# An antibody Fv against the helix and strand edge of ProX

This site on ProX, a prolyl-tRNA editing protein from the Asgard group, posed a problem of mixed chemistry. A short helix and its flanking loops placed aliphatic and aromatic side chains among charged ones, while a nearby strand offered polar backbone groups. A binder had to cover the greasy patches without stranding the polar groups beside them.

Target sequence: MEPALAAWLEENGVEYKIHTHPAVFTAAEAKIHCSHIPGLHCKNLFLKEKDTENFYLVTIPADQRLDIKSLRSKLKSAHLTFANEEDLEKYLGLTKGAVSPLGLVNDKTNKVVIVLEEIVWEANKVTFHPNINTKTLELSKDSFHRFIKNTGNRLLVLDL

Starting Fv: VH: QVQLQESGPGLVKPSETLSLTCTVSGFSISKLLLDWIRQPPGKGLEWIGVIGVKGITLYNSALRSRVSITKDTSKNQFSLKLSSVTAADTAVYYCASSIVEGPKFQGPMEYWGQGTLVTVSS VL: DVVMTQSPLSLPVTLGQPASISCKSSQSLDDYGYGIGLYWFLQRPGQSPRRLIYLVSNRDSGVPDRFSGSGSGTDFTLKISRVEAEDVGVYYCLQSSDDEYTFGGGTKVEIK

Co-folded model of the target and the binder:
Amino acid sequence: MEPALAAWLEENGVEYKIHTHPAVFTAAEAKIHCSHIPGLHCKNLFLKEKDTENFYLVTIPADQRLDIKSLRSKLKSAHLTFANEEDLEKYLGLTKGAVSPLGLVNDKTNKVVIVLEEIVWEANKVTFHPNINTKTLELSKDSFHRFIKNTGNRLLVLDL
Amino acid sequence: QVQLQESGPGLVKPSETLSLTCTVSGFSISKLLLDWIRQPPGKGLEWIGVIGVKGITLYNSALRSRVSITKDTSKNQFSLKLSSVTAADTAVYYCASSIVEGPKFQGPMEYWGQGTLVTVSS
Amino acid sequence: DVVMTQSPLSLPVTLGQPASISCKSSQSLDDYGYGIGLYWFLQRPGQSPRRLIYLVSNRDSGVPDRFSGSGSGTDFTLKISRVEAEDVGVYYCLQSSDDEYTFGGGTKVEIK
Repeated sequence: MEPALAAWLEENGVEYKIHTHPAVFTAAEAKIHCSHIPGLHCKNLFLKEKDTENFYLVTIPADQRLDIKSLRSKLKSAHLTFANEEDLEKYLGLTKGAVSPLGLVNDKTNKVVIVLEEIVWEANKVTFHPNINTKTLELSKDSFHRFIKNTGNRLLVLDL
Repeated sequence: QVQLQESGPGLVKPSETLSLTCTVSGFSISKLLLDWIRQPPGKGLEWIGVIGVKGITLYNSALRSRVSITKDTSKNQFSLKLSSVTAADTAVYYCASSIVEGPKFQGPMEYWGQGTLVTVSS
Repeated sequence: DVVMTQSPLSLPVTLGQPASISCKSSQSLDDYGYGIGLYWFLQRPGQSPRRLIYLVSNRDSGVPDRFSGSGSGTDFTLKISRVEAEDVGVYYCLQSSDDEYTFGGGTKVEIK
């Protein structure tokens, strides 16, 4: 786990359990190596409203696929595209394969809008990679809610 | 170096169970992703399934009801069972693996066996 | 189910000339939070398949730099900058997802 993230979680009273596993680069590898870990497994999409500086980090259950056209309608946004690697590093301090809400600790200007599928927000336990693909954090509902609150980023909870 | 060798009967009767074993040498299967793939004569590759280090499996949806992949760490072997076979299951069967330990890239089917032909015929 | 469609099915090439193979998925392989599980294999005549490219664009060890992979979404390409005699065989793409892995139908590369 990145030392800055670990320090932030401790400072903000966010409790977690940590699991170590083989590196995961794809959703298939995450299922094979991580699906024994308790909690809702998630996947995360970092999206940009085309021709703007409006960014959304969308979190859904790992076995769900996002209908981006439906999301665009619910956000009342212009065309959405996937953010490029430059934007991912700039706003979340992340590379592909490690995208999660935990990267929001790096969003110093609170530019990114957090979009959570309702099931993720209401889950008793959620799991995310802590900015490294060899570890998975297990967070309770209260810990995840505390994390999101303490980021200061705008939150939308949607039925996706 | 990871080496894989398929073994088992080359002829299976229709409605019976196809059973193959892959013997792995040069590395412990406890640290490998392990796949089965097949290729009907003159046709393309078809993935059958994978078993991970924790024993979690993924299977081809078309075969899922008939397929079982298991491993035996003490023998450094993993096995394929395909039940209720027909002539359509005639193929060269390959085992394949990838190392999941360490910082090197991981992904499926880094190392392959030589393949073994299994014919389903009455 | 994700269906992988390769084109062309047969690709006659001249030695020393470039070659390009297309692989198209029935749905986007973009799985953000994770890398795109897209791989390329070569099966030479009478041999087992050999992995060439992992995660869209990364060459496996010992694969010559004349091979390159690219793509995103539904469209993926394998390029050979200068075809050599040893490059003949059938090329397969593979997608991996949290549901299953799927091979493309293959592209046979031959020297004309």

Nothing was measured experimentally; all structures and binding effects were computational predictions. Binder residues carry H: or L: for the heavy or light chain, and target residues have no prefix. Numbering is sequential along each chain rather than by an antibody scheme. In each round a script made substitutions in the parent sequence, the best design up to that point.

## Loops around the target helix

Round 1 tested H:Q106L/L:D98S. H:Q106 had grazed F25 and E29, while L:D98 had rested against A27 and K31, with a backbone hydrogen bond to K31. The variant's predicted affinity sank below that of the parent sequence. The leucine found no lasting contact, the serine only brushed A28, and L:Y34 lost its hold on H129. Weaker contact with the helix was a plausible cause, though the substitutions were not tested separately.

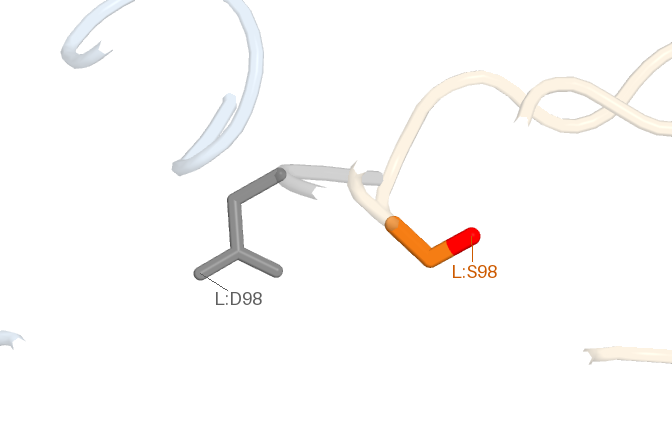
L:D98S with the old binder laid onto the new pose, the old side chain gray and the new one orange; target residues, otherwise blue, were too distant to draw. Here and below, any dashes link polar atoms that lie close in one sampled model; the text follows the consensus of the predictions, so the two can differ.

Round 2 paired H:V100Y with L:G33V. H:V100 had touched P22 and H33, and the L:G33 backbone had hydrogen-bonded to that of N44. For this pair, the computed binding verdict was strongly unfavorable. The complex could not be placed reliably, so no contacts were available to explain the loss.

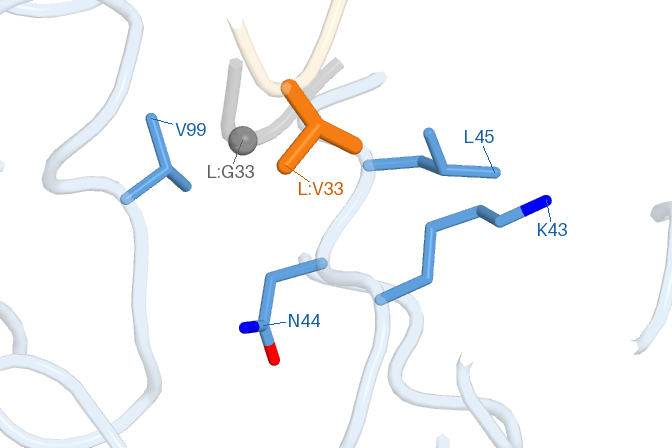
L:G33V with target K43, N44, L45 and V99.

Round 3 introduced H:V50F/L:I36Q, where the valine had leaned on I32 and the isoleucine had just reached T26. In summary, the prediction was a large setback. Again no dependable binding geometry emerged. Phenylalanine may have crowded I32, but that remained a guess.

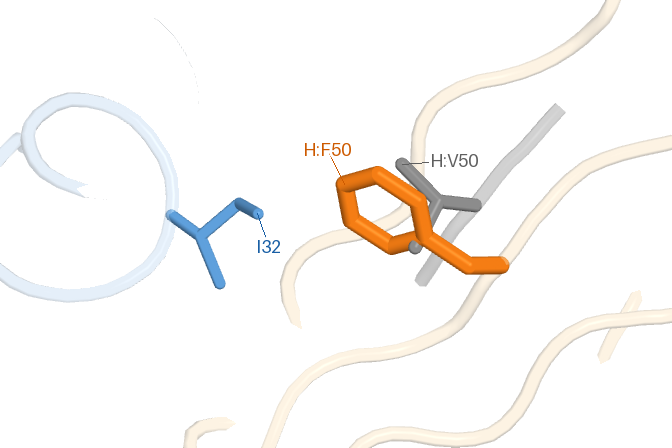
H:V50F with target I32.

Round 4 tried H:L58D/L:I36H. H:L58 had lain across K31 and I32, and L:I36 had skimmed T26. With these substitutions in place, the target was predicted to be engaged far worse than by the parent sequence. The aspartate formed a salt bridge with K31 but gave up I32, and the histidine made no stable contact. An exposed ion pair may have been poor compensation for hydrophobic packing. Alternatively, L:I36 may have supported its own loop, since both variants that replaced it fared badly.

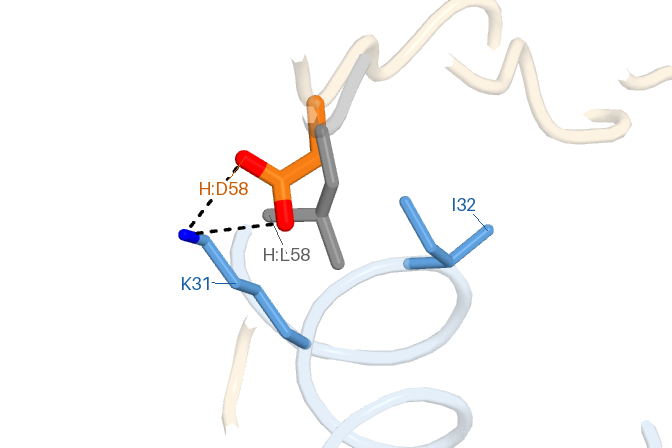
H:L58D with target K31 and I32.

## CDR-L1 at the strand and CDR-H2 at the helix

Round 5 tested H:V100T/L:G33N, replacing the valine that met P22 and H33 and the glycine whose backbone bonded to N44. Placed in the parent sequence, the pair shifted predicted binding favorably and was carried forward. Threonine kept P22 but not H33, and L:Y34 stopped packing against H129. The asparagine settled against K43 and N44 and hydrogen-bonded to the N44 backbone, while its own backbone bonded to that of G97. A small amide suits exposed peptide groups, which probably helped, although the threonine may also have contributed.

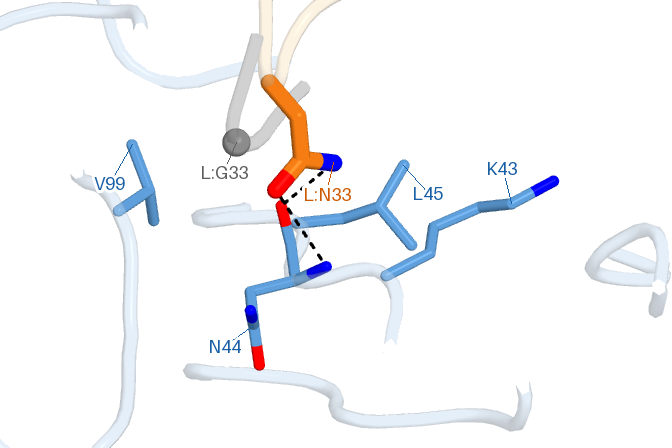
L:G33N with target K43, N44, L45 and V99.

Round 6 made H:G52I/H:L58G. The glycine had sat at the fringe of I32, and the leucine had covered K31 and I32. The variant's modelled affinity fell far below that of the parent sequence. Its placement on the target was too uncertain to interpret. Adding bulk at one position and removing it at another may have spoiled the fit around I32.

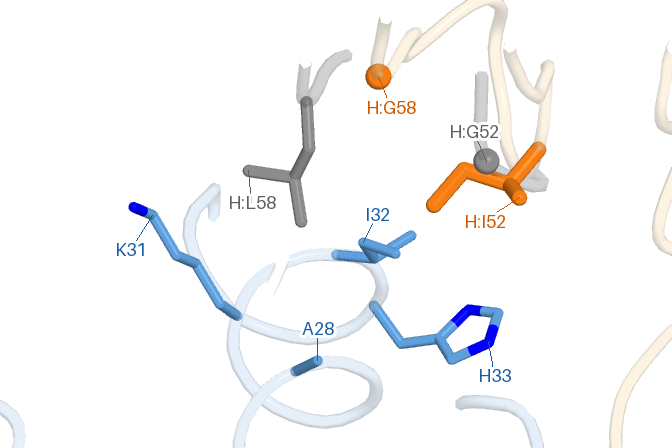
H:L58G and H:G52I with target A28, K31, I32 and H33.

Round 7 introduced L:Y32V/L:G35K. In the parent sequence, L:Y32 had contacted L45, F46 and F82 and hydrogen-bonded to the backbones of F46 and A83. L:G35 had paired with F25, backbone to backbone. The computed verdict on binding was favorable, and this variant became the parent sequence. Valine nestled against K43 and L45, while lysine preserved the backbone bond and added packing against F25. Lysine's methylene chain can cover an aromatic surface, which may explain part of the gain. The tyrosine's hydrogen bonds appeared dispensable in this combination.

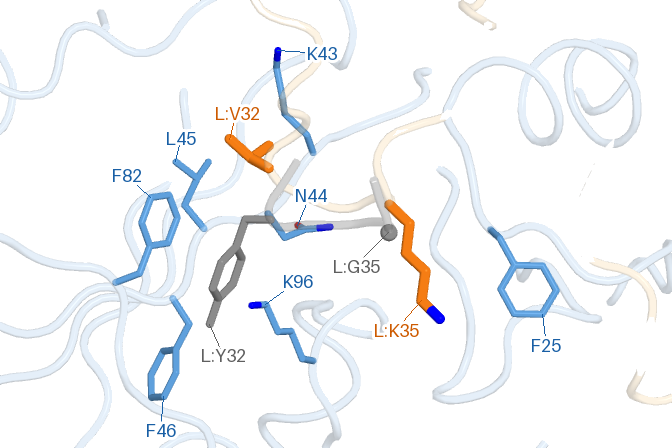
L:Y32V and L:G35K with target F25, K43, N44, L45, F46, F82 and K96.

Round 8 tried H:K54L/L:N33E. H:K54 had rested on H36, and L:N33 had contacted K43 and N44, bonding to the N44 backbone. The predicted result amounted to a setback. Leucine retained H36, and glutamate kept the asparagine's contacts while adding a hydrogen bond to N44 and a backbone bond to G97. Elsewhere, L:K35 gained a salt bridge with E85, and L:D98 gained contacts with the helix. These additions did not explain the outcome; the cost of stripping water from a carboxylate was one possibility.

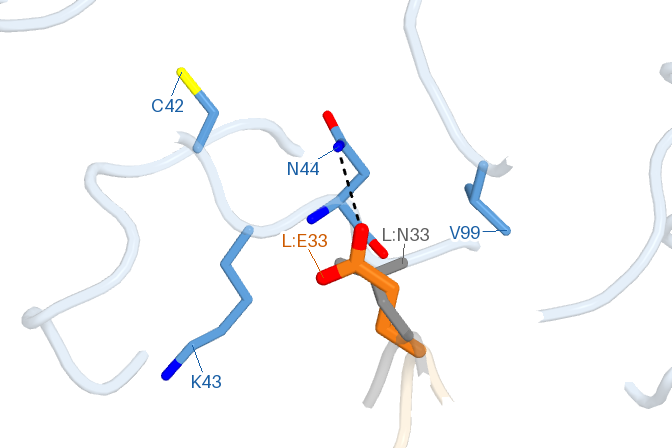
L:N33E with target C42, K43, N44 and V99.

## CDR-L3 and the surface from F25 to K31

Round 9 tested H:F105R/L:D98F, at positions that had pressed against E29 and K31, respectively. With both in place, the modelled Fv engaged the target less well than the parent sequence did. Arginine formed no persistent contact, even with acidic E29, and the new phenylalanine only grazed A28. Neighboring L:D99 picked up a salt bridge with K31, apparently too little to offset the lost packing.

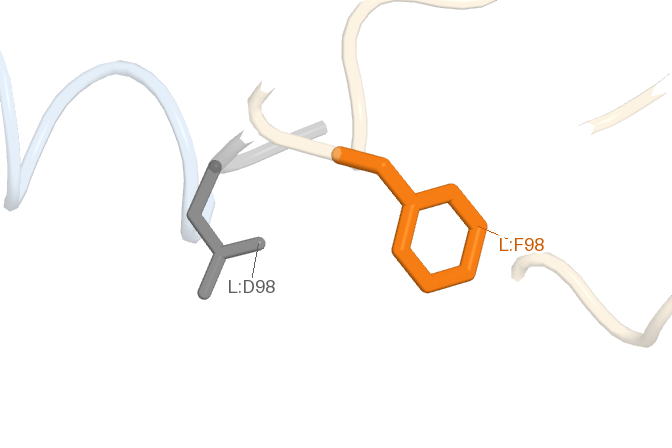
L:D98F with the old binder laid onto the new pose and no target residue near enough to draw.

Round 10 made L:K35T/L:D98L. The lysine had both packed against and backbone-bonded to F25, and the aspartate had touched K31. In the parent sequence, these substitutions shifted expected binding sharply for the worse. Threonine kept the backbone bond and added a hydrogen bond to the F25 backbone, but lost the packing. Leucine scarcely reached A28, and L:Y101 came away from that residue. H:F105 gained F25 and L:D99 paired with K31, yet the packing lost by the light chain probably mattered more.

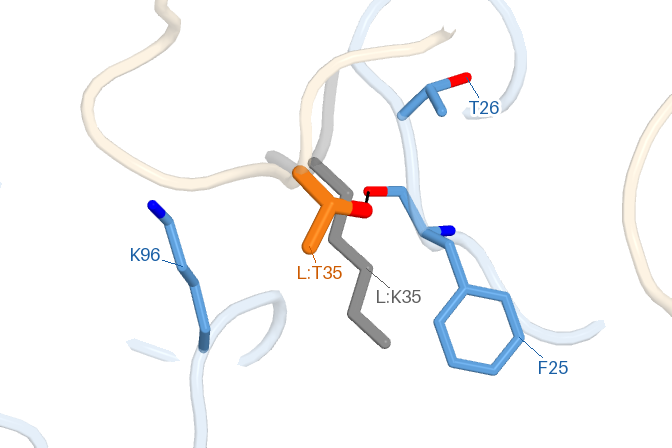
L:K35T with target F25, T26 and K96.

Round 11 introduced H:Q106F/L:V32L. The glutamine had lain against F25, and the valine against K43 and L45. Predicted affinity dropped below that of the parent sequence. Phenylalanine held no steady contact, and leucine kept L45 but traded K43 for F82. L:N33 also lost K43, L:L55 lost F25 as H:F105 gained it, and H:L33 moved from I32 to H33. The larger side chains may have nudged the whole interface out of position.

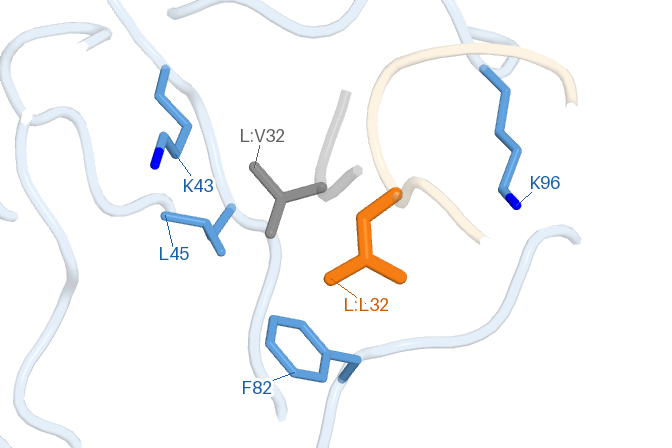
L:V32L with target K43, L45, F82 and K96.

Round 12 tried H:L33M/L:D98P, where the leucine had touched I32 and the aspartate K31. Here the computed binding verdict was neutral, and the parent sequence was kept. Methionine reached I32 and H33, although H:L58 lost I32. Proline fitted against A27, A28 and K31, with a backbone hydrogen bond to K31. This suggested that staying close to the helix mattered more than the charge of L:D98, though opposing effects of the substitutions could have cancelled.

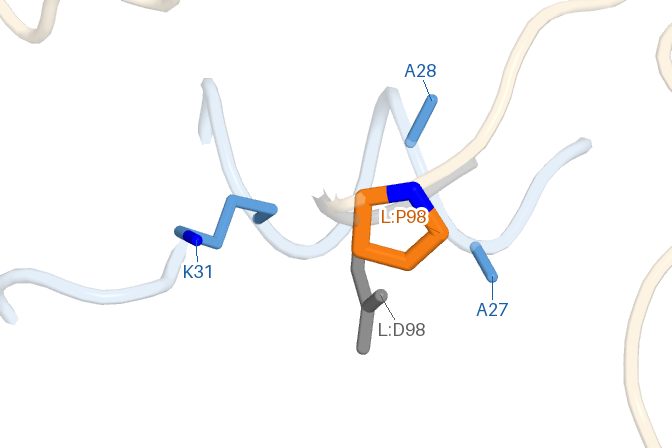
L:D98P with target A27, A28 and K31.

## The H36 edge and the light-chain surface

Round 13 tested H:I56T/L:N33S. H:I56 had spanned I32 and H36, while L:N33 had met K43 and N44 and bonded to the N44 backbone. Overall, the prediction was a setback. Threonine retained only I32, and serine made just glancing contact with K43, N44, K96 and G97, without the hydrogen bond. Both replacements were probably too short to do the work of their predecessors.

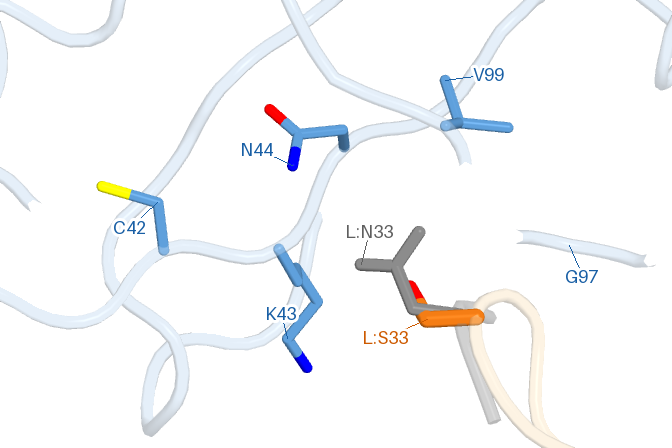
L:N33S with target C42, K43, N44, G97 and V99.

Round 14 made H:I56F/L:Y101G, replacing the isoleucine on I32 and H36 and the tyrosine on A28. With this pair in place, the target was predicted to be engaged about as well as by the parent sequence, which stayed unchanged. Phenylalanine spread over K31, I32 and S35, while glycine made no lasting contact. L:D98 gained A27 and a backbone bond to K31, but H:K54 lost H36 and L:Y34 lost V24. Broader coverage of the helix may have balanced the losses.

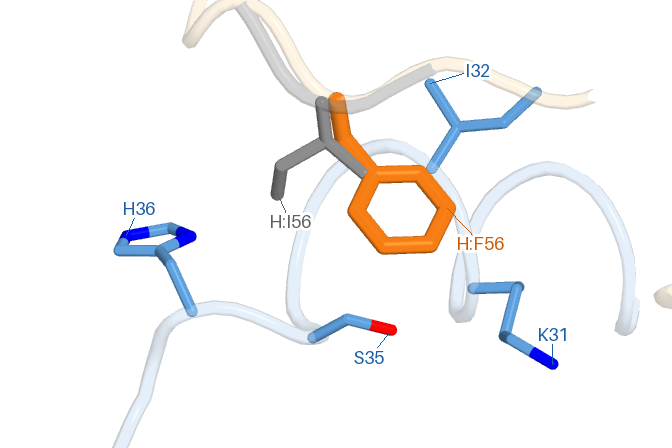
H:I56F with target K31, I32, S35 and H36.

Round 15 introduced L:V32L/L:D98N. The valine had contacted K43 and L45, and the aspartate K31. Added to the parent sequence, the pair shifted modelled binding unfavorably. Leucine again exchanged K43 for F82, and asparagine only skimmed A27, A28 and K31. H:F105 gained F25, and L:D99 formed its salt bridge with K31. The repeated loss of K43 hinted that valine fitted the strand better, although leucine was never tested alone.

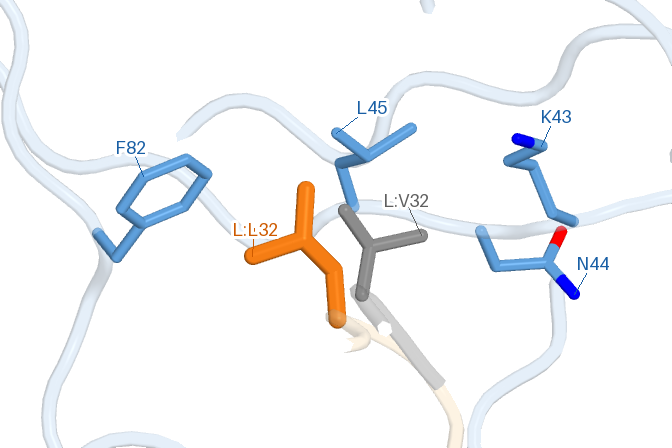
L:V32L with target K43, N44, L45 and F82.

Round 16 tried L:Y39W/L:D98F. The tyrosine had brushed T26 and E29, and the aspartate had leaned on K31. The variant's expected affinity fell below that of the parent sequence. Tryptophan merely grazed E29, and phenylalanine A28, while L:D99 again paired with K31. The resemblance to round 9 suggested that phenylalanine suited this CDR-L3 position poorly.

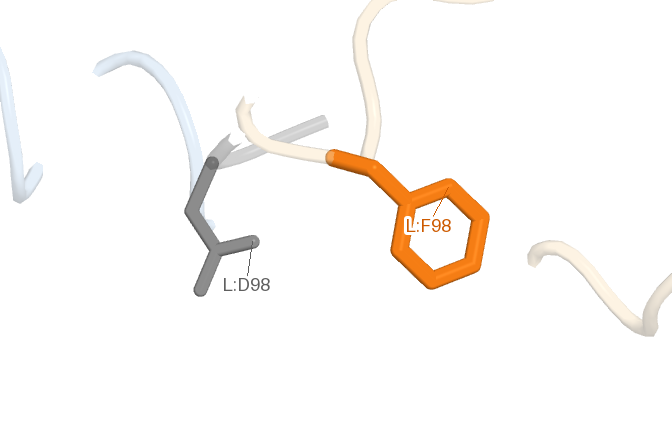
L:D98F with the old binder overlaid on the new pose; no target residue lay close enough to show.

Round 17 tested L:L55M/L:Y101V, at positions that had rested on F25 and A28, respectively. The predicted verdict on binding was unfavorable. Methionine kept F25 and added T26, and L:D98 gained A27, but valine did not hold A28. That loss alone was an incomplete explanation, since the glycine variant in round 14 had also lost A28 and stayed level, perhaps helped by its partner substitution.

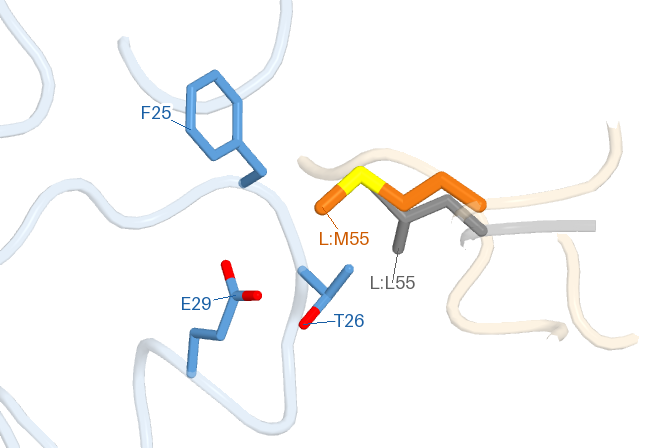
L:L55M with target F25, T26 and E29.

## The whole interface

The best design carried H:V100T/L:G33N from round 5 and L:Y32V/L:G35K from round 7. It was predicted to bind far better than the starting Fv, and its interface was modelled with confidence.

Final Fv: VH: QVQLQESGPGLVKPSETLSLTCTVSGFSISKLLLDWIRQPPGKGLEWIGVIGVKGITLYNSALRSRVSITKDTSKNQFSLKLSSVTAADTAVYYCASSITEGPKFQGPMEYWGQGTLVTVSS VL: DVVMTQSPLSLPVTLGQPASISCKSSQSLDDVNYKIGLYWFLQRPGQSPRRLIYLVSNRDSGVPDRFSGSGSGTDFTLKISRVEAEDVGVYYCLQSSDDEYTFGGGTKVEIK

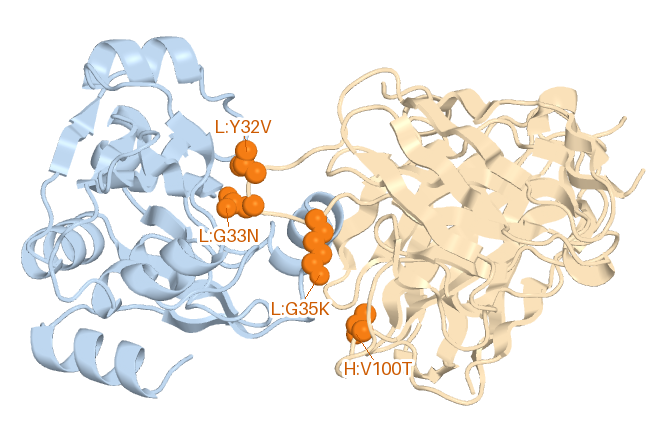
The final complex, with the target pale blue, the binder pale orange and the side chains that differ from the start as orange spheres.

The predictions favored a CDR-L1 that linked the target's strand to the F25 loop. That meant a compact hydrophobe at L:V32 against K43 and L45, a neutral amide at L:N33 bonded to the N44 backbone, and a long side chain at L:K35 over F25. The aromatic L:Y34, never varied, covered V24 through A27 as well as A30.

At the helix, they favored an aliphatic cluster of H:L33, H:V50, H:I56 and H:L58 around I32, with methionine at H:33 or phenylalanine at H:56 tolerated. H:K54 met H36, the small H:V53 and H:T100 met P22, H:F105 covered E29, and H:Q106 and L:L55 shared F25. In CDR-L3, L:Y101 rested on A28, and aspartate or proline at L:98 maintained contact with K31.

Because substitutions always came in pairs, single-position preferences remained inferences. The predictions argued against bulk at H:50 or H:52, removing the leucine at H:58, polar replacements for L:I36, leucine at L:32, and valine, glutamate or serine at L:33. They also disfavored residues at L:98 that let go of K31. No variant that gained a salt bridge improved predicted binding, so close packing and backbone hydrogen bonds appeared the better investment on this surface.